# Side-chain replacements in a minibinder for a DUF4258 protein

The target is a bacterial DUF4258 domain-containing protein. Its binding site consists of strands bearing aliphatic and aromatic side chains, bordered by loops and helices that carry charged groups.

Target sequence: MAEQKELNRVKLIISEDTRHLMEKRHILDEDIQRVINYAEATGSKLLIRHTGHYLAYHRPVSVTYWVEYLPRDDGFMVYNTYSHRMEINEEVKE

Starting 64-residue binder: NSPYFSKKEIESIFSSAGLSKSIIEKLIKLIEEDPSIIFMILYILYKKKLLDEKIFNNTFEPMN

Predicted structure:
């Protein structure tokens, strides 16, 4: 219940082309919402200088999701998204 | 080719990160299909401490 309320606050703006990528890659709106919610809450995101878009990732269970996005007044524009099963951890000794 | 990096630039970056030639060739094909993939790969390499800091800073702006 609380997670669904938080995810519903992340409104997504997704083009037809991006919807086709999501279908091909088996990525749901909720997967993207979790990445964006995590990135916005923690600041764990980078700005891609070449495009001006943010890039973030999050591994809520066993799949790592990636989202290229940009905040808008009425939501978050999603430009691309990927998934993989590899765990990305920071170096412990850095 | 990618609109963000030339094929030679990609090969140099990935080779310096220690990736094998066969892996580099496969990644270049993926990047040719979807040019934005390069940014995911560079971020992963950075997190693994395999990416030159100059390349990272020229590609990404860290959040304040």
């Amino acid at each position: 219940m609380a997670e669904q309320k938080e995810l519903n606050r992340v409104k997504l703006i997704i083009s037809e082309d991006t919807r086709h990528l999501m279908e091909k890659r088996h990525i749901l709106d909720e997967d993207i919402q979790r990445v964006i919610n995590y990135a916005e809450a923690t600041g764990s995101k980078l700005l891609i200088r070449h495009t001006g878009h943010y890039l973030a990732y999050h591994r809520p269970v066993s799949v790592t999701y990636w989202v290229e996005y940009l905040p808008r007044d009425d939501g978050f524009m999603v430009y691309n998204t990927y998934s993989h099963r590899m765990e990305i951890n920071e170096e412990v000794k850095e | 080719n990618s609109p963000y990096f030339s094929k030679k630039e990609i090969e140099s970056i990935f080779s310096s990160a220690g990736l094998s030639k066969s892996i580099i060739e496969k990644l270049i094909k993926l990047i040719e299909e979807d040019p934005s993939i390069i940014f995911m790969i560079l971020y992963i390499l950075y997190k693994k401490k395999l990416l030159d800091e100059k390349i990272f800073n020229n590609t990404f702006e860290p959040m304040n």

At the start, binder helix 3 lies against target I48, W66 and Y82, while a short binder strand pairs with the backbone at target L47. Below, residues belong to the binder unless marked as the target's. All structures and outcomes here are computed, and none rests on a binding measurement.

## Round 1

With P3->L, M40->V and M63->Q, predicted affinity increases. In the C-terminal loop, Q63 keeps methionine's contacts with target K45 and Y54 and adds a backbone hydrogen bond to the former. V40 in helix 3 still meets target W66 and Y82, and loop position 3 has no lasting contact. The new bond may help, but its contribution is not isolated. All three replacements enter the current lead.

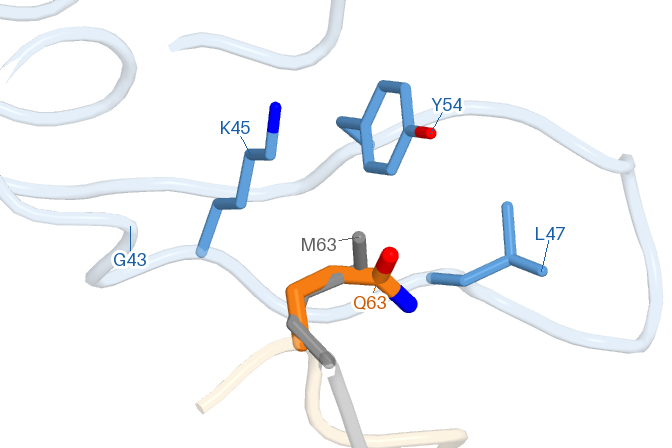
M63->Q near target K45, L47 and Y54, with the old side chain gray, the new one orange and target residues blue. Dashes in these pictures mark polar contacts in a single prediction; the discussion ignores those that don't recur across predictions.

## Round 2

V40->M, K48->L and Q63->V leave predicted affinity about the same. V63 loses the backbone bond but gains contact with target L46 and L47, possibly an even trade. In helix 3, M40 keeps the same partners, and L48 gives up only glancing contacts. The lead stands.

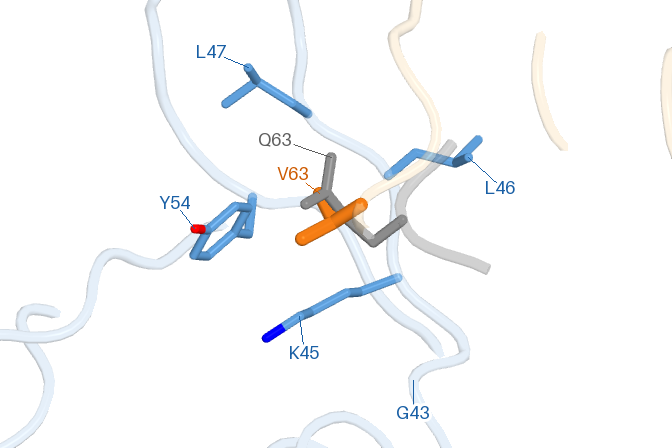
Q63->V with target K45, L46, L47 and Y54.

## Round 3

Predicted binding is weaker with F5->L and F60->Y. In the N-terminal loop, L5 loses phenylalanine's contact with target H50, and Y4 leaves target T51. On the strand, Y60 still meets target L46 and I48. Either the loosened loop or a hydroxyl beside hydrophobic side chains could be responsible, and neither replacement is kept.

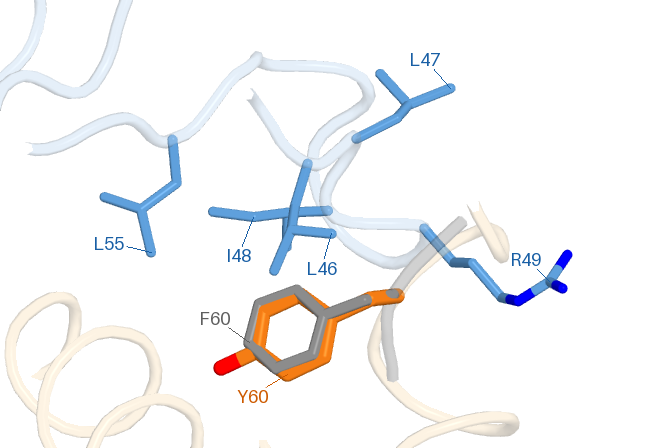
F60->Y with target L46, I48, R49 and L55.

## Round 4

F5->M, I37->V and K47->A decrease predicted affinity and are dropped. The loop again loses contacts with target H50 and T51, suggesting that a flat ring suits position 5. In helix 3, V37 preserves the contacts with target Y82, while A47 scarcely reaches target I88, where lysine rests in the lead.

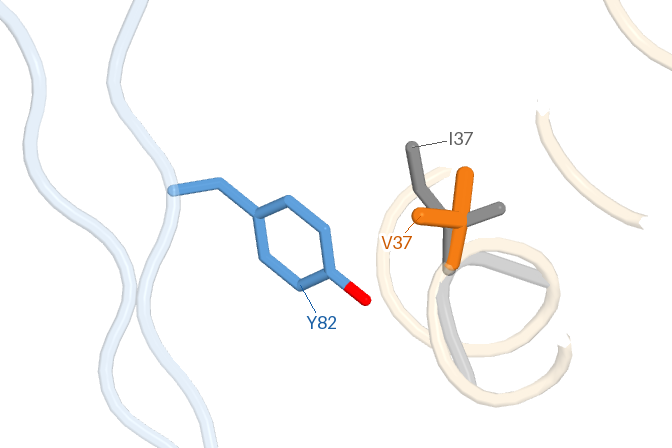
I37->V beside target Y82.

## Round 5

V40->M and Q63->V return without the change at 48, and predicted binding is essentially unchanged. Position 63 again swaps its backbone bond for packing against target L46 and L47. The resemblance to round 2 suggests that K48->L matters little. The lead stays.

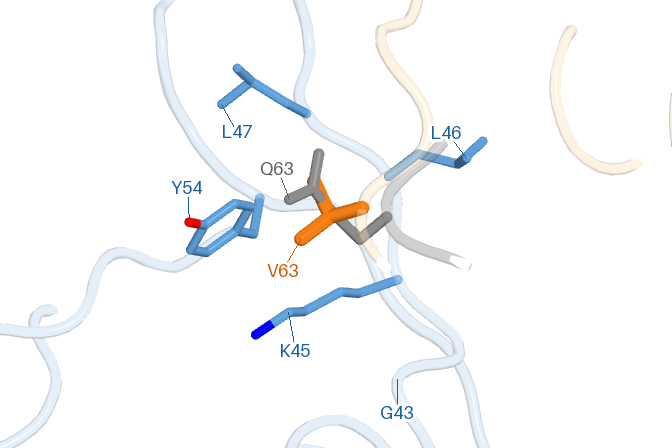
Q63->V among target K45, L46, L47 and Y54.

## Round 6

Predicted binding is stronger after N57->D and P62->I. On the strand, I62 settles against target L46, which proline only grazes. D57 in helix 4 keeps its backbone bond to target R49. Elsewhere, T59 gains target H50 and Q63 gains target L46, while I44 leaves target W66 and F56 leaves target L46.

Isoleucine suits a strand better than proline, and aspartate may complement the nearby arginine, so either could contribute. Both join the current lead.

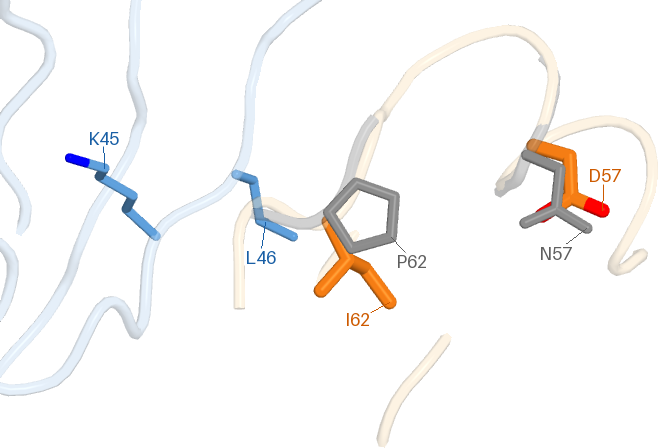
P62->I and N57->D, with target K45 and L46.

## Round 7

V40->A, K49->G and N58->D make little difference to predicted affinity and are not adopted. A40 still reaches target W66 and Y82, while loop position 49 and helix 4 position 58 remain peripheral. D34 and I37 lose hydrogen bonds to target Y82, perhaps offset by S36 bonding to target N80 and I44 regaining target W66.

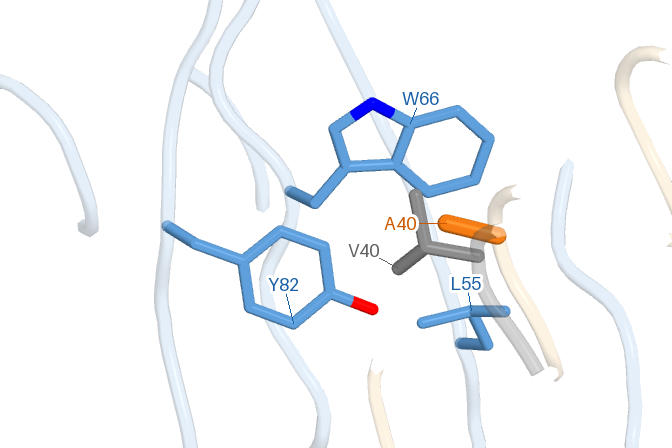
V40->A with target L55, W66 and Y82.

## Round 8

With Y43->W, I44->T and E61->W, predicted affinity decreases sharply. In helix 3, W43 keeps tyrosine's partners, but the smaller, polar T44 loses target M86. On the strand, W61 retains backbone pairing but cannot form glutamate's salt bridge to target R49. The binder also shifts, possibly to accommodate two bulky rings. The set is discarded.

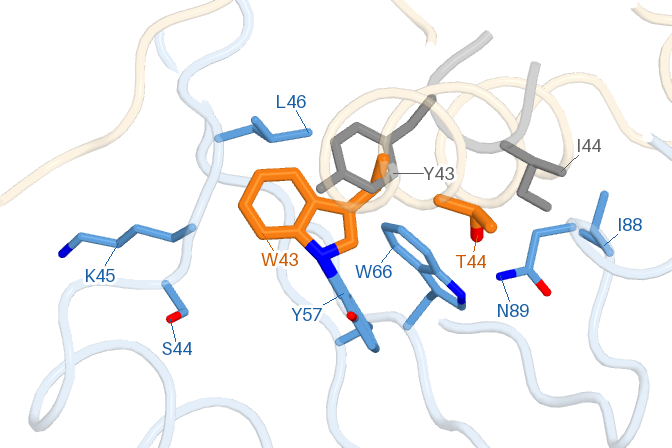
Y43->W and I44->T with target L46, Y57, W66 and I88.

## Round 9

N58->Y and E61->R weaken predicted binding, so the lead holds. Y58 makes fuller contact with target H50 than asparagine does, but R61 puts a positive charge beside target R49 in place of the salt bridge. That reversal probably outweighs the added packing.

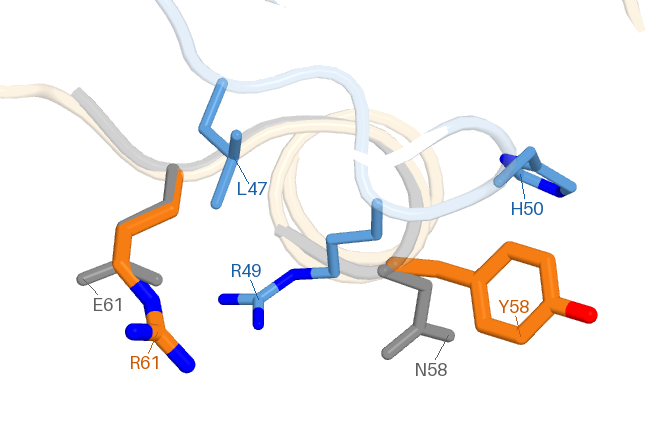
E61->R and N58->Y with target L47, R49 and H50.

## Round 10

Predicted binding is much weaker with F39->M, K49->R and F60->A. Alanine cannot cover target L46 and I48 as F60 does, and M39 in helix 3 keeps target I48 but loses target H50. F5 and T59 also leave that histidine. Removing two rings from this patch likely costs far more than R49 gains by reaching target V92. Nothing carries forward.

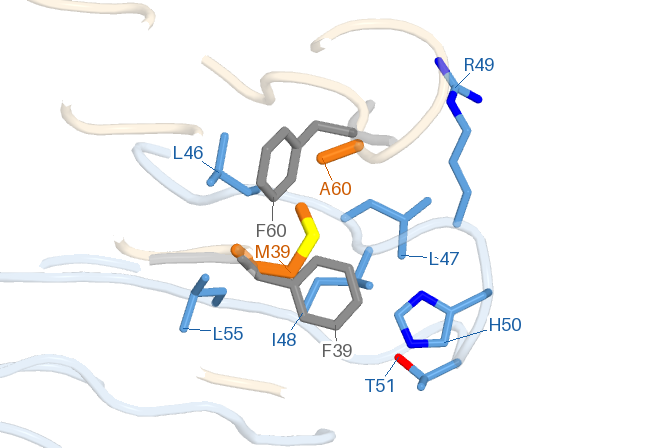
F60->A and F39->M with target L46, I48, R49 and H50.

## Round 11

Predicted affinity holds roughly steady under K48->A, K49->G and N58->D. These positions have at most fleeting contact with the target before or after, which may explain their tolerance. I44 loses target M86 without evident net cost. The lead is unchanged.

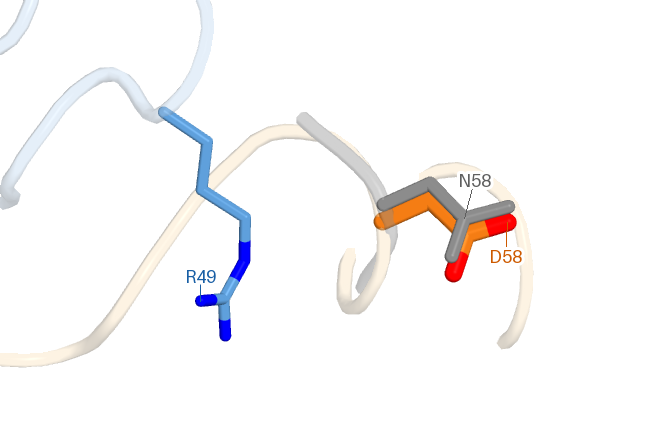
N58->D beside target R49.

## Round 12

S36->N, I37->T and F60->L bring a large decrease in predicted affinity and are set aside. In helix 3, N36 keeps serine's hydrogen bond to target E68, while T37 retains its backbone bond to target Y82 but stops packing there. L60 still touches target L46 and I48, yet loses the backbone bond to target R49, and E61 no longer rests on target L47. A poorly seated strand and a more polar position 37 may both contribute.

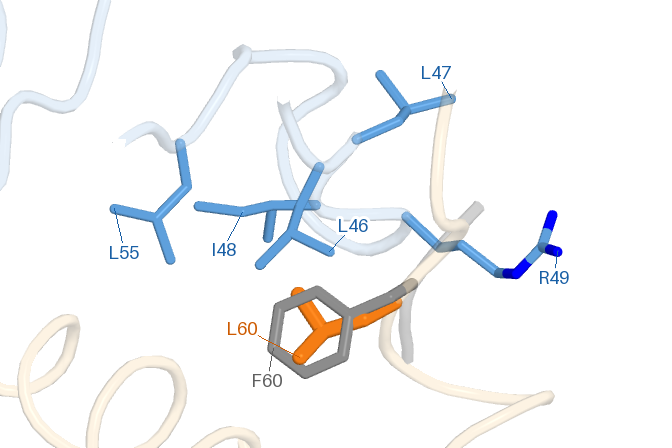
F60->L with target L46, L47, I48 and R49.

## Round 13

After F39->T, Y43->Q and T59->I, predicted binding is far weaker. T39 loses target H50, as do F5 and, in helix 4, I59. Q43 still reaches target L46, Y57 and W66, but a polar amide probably fits that hydrophobic surface less well than a ring. D34 also loses its bond to target N80. All three replacements are dropped.

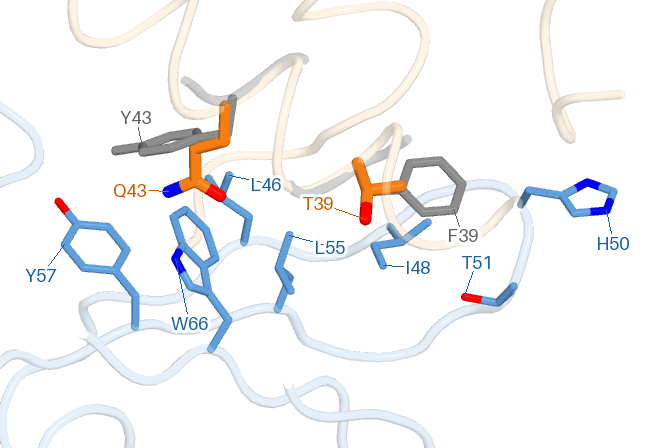
Y43->Q and F39->T with target L46, I48, H50, Y57 and W66.

## Round 14

Predicted affinity decreases with S36->L, K47->Y and N58->L. L36 exchanges the hydrogen bond to target E68 for contact with target N80 and T81. Y47 stays against target I88 but forfeits the current lead's salt bridge to target E90, and L58 remains marginal. The two lost polar links are plausible causes. Bonds to target Y82 also disappear, though round 7 tolerates that. The lead stands.

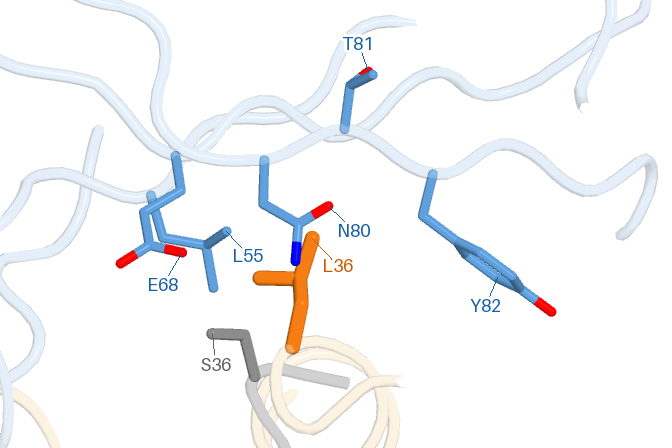
S36->L with target E68, N80, T81 and Y82.

## Round 15

The strand replacements E61->D and I62->T give weaker predicted binding and are not kept. D61 preserves the salt bridge to target R49, and T62 still meets target L46, so their own contacts explain little. However, Q63 detaches from target K45 and T59 from target H50, hinting that the strand's flanks sit less well.

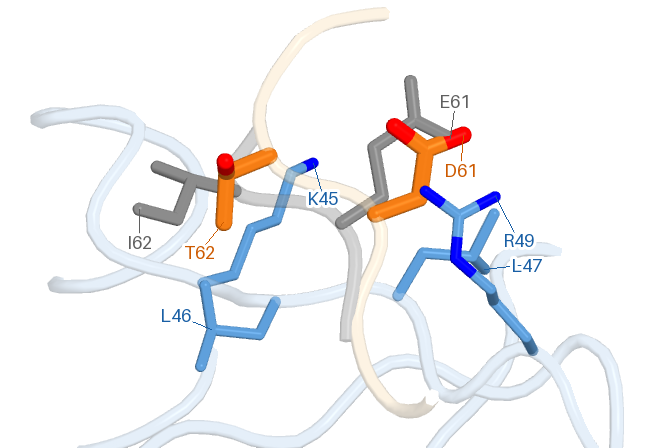
E61->D and I62->T with target K45, L46, L47 and R49.

## Round 16

Y4->R and D34->S greatly decrease predicted affinity. R4 loses tyrosine's contacts with target H50 and T51, and F5, F39 and T59 all leave that histidine too. In the loop before helix 3, neutral S34 offers target R25 a hydrogen bond instead of a salt bridge and no longer bonds to target N80. Either set of losses could dominate, and both replacements are discarded.

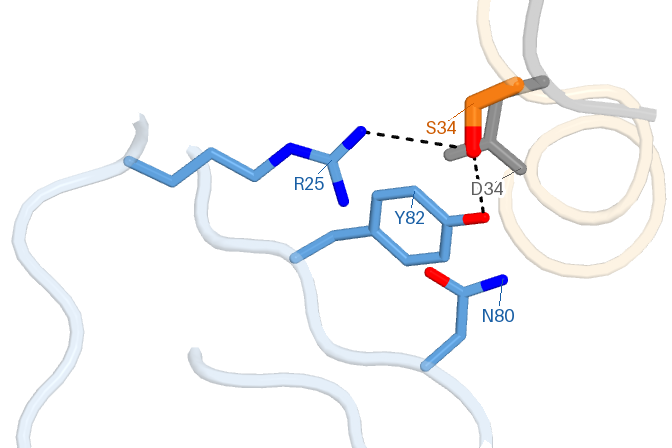
D34->S with target R25, N80 and Y82.

## Round 17

With F39->W and V40->I, predicted binding is weaker. Both larger side chains keep their partners, while D34 and I37 lose bonds to target Y82. Since round 7 absorbs the same losses, crowding beneath helix 3 is a possible explanation, though the contacts do not establish it. The lead remains.

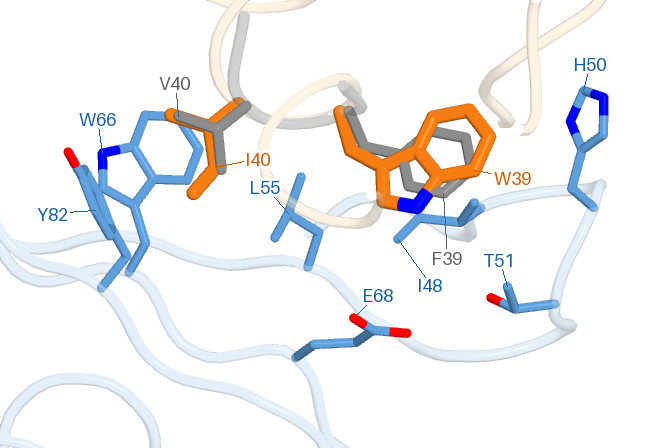
F39->W and V40->I with target I48, H50, W66 and Y82.

## Round 18

S36->H and K49->I decrease predicted affinity and are not adopted. H36 still bonds to target E68, and position 49 stays off the interface. D34 loses target N80 and T59 loses target H50, while helix 3 gains packing against target L55 and W66. These mixed changes leave the cause unclear.

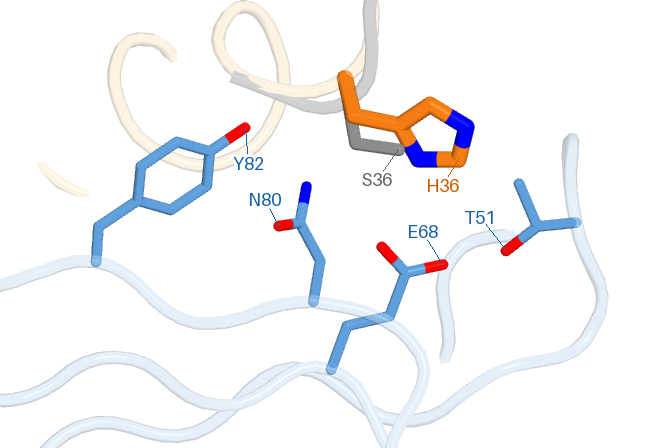
S36->H with target T51, E68, N80 and Y82.

## The final design and what the target wants

The best design is the round 6 lead, carrying P3->L, M40->V, N57->D, P62->I and M63->Q. Its predicted binding is much stronger than the starting binder's, and its interface is modelled with confidence.

Final sequence: NSLYFSKKEIESIFSSAGLSKSIIEKLIKLIEEDPSIIFVILYILYKKKLLDEKIFDNTFEIQN

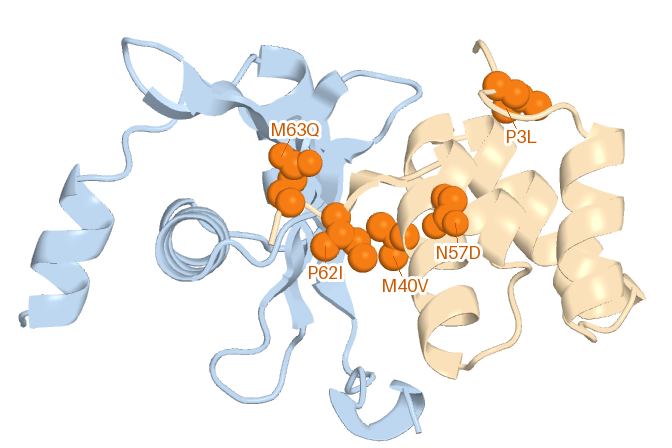
The final complex, with the target pale blue, the binder pale orange and side chains that differ from the start as orange spheres.

The predictions favor aromatic side chains across the site: Y4 and F5 at target H50, F39 at target I48 and H50, Y43 over target L46, Y57 and W66, and F60 on target L46 and I48. They also favor backbone pairing from T59, E61 and Q63 to target R49, L47 and K45, with a strand-compatible hydrophobic residue at 62.

Around this core, the preferred designs pair D34 with target R25, E61 with target R49, K47 with target E90, and a small polar S36 with target E68. Position 40 accepts alanine, valine or methionine in the combinations tried, and 48, 49 and 58 appear permissive.

Because the replacements come in groups, these assignments remain inferences. Overall, the predictions argue against removing the aromatic rings, enlarging those of helix 3 to tryptophan, or neutralizing or reversing the acidic side chains that face the target's arginines.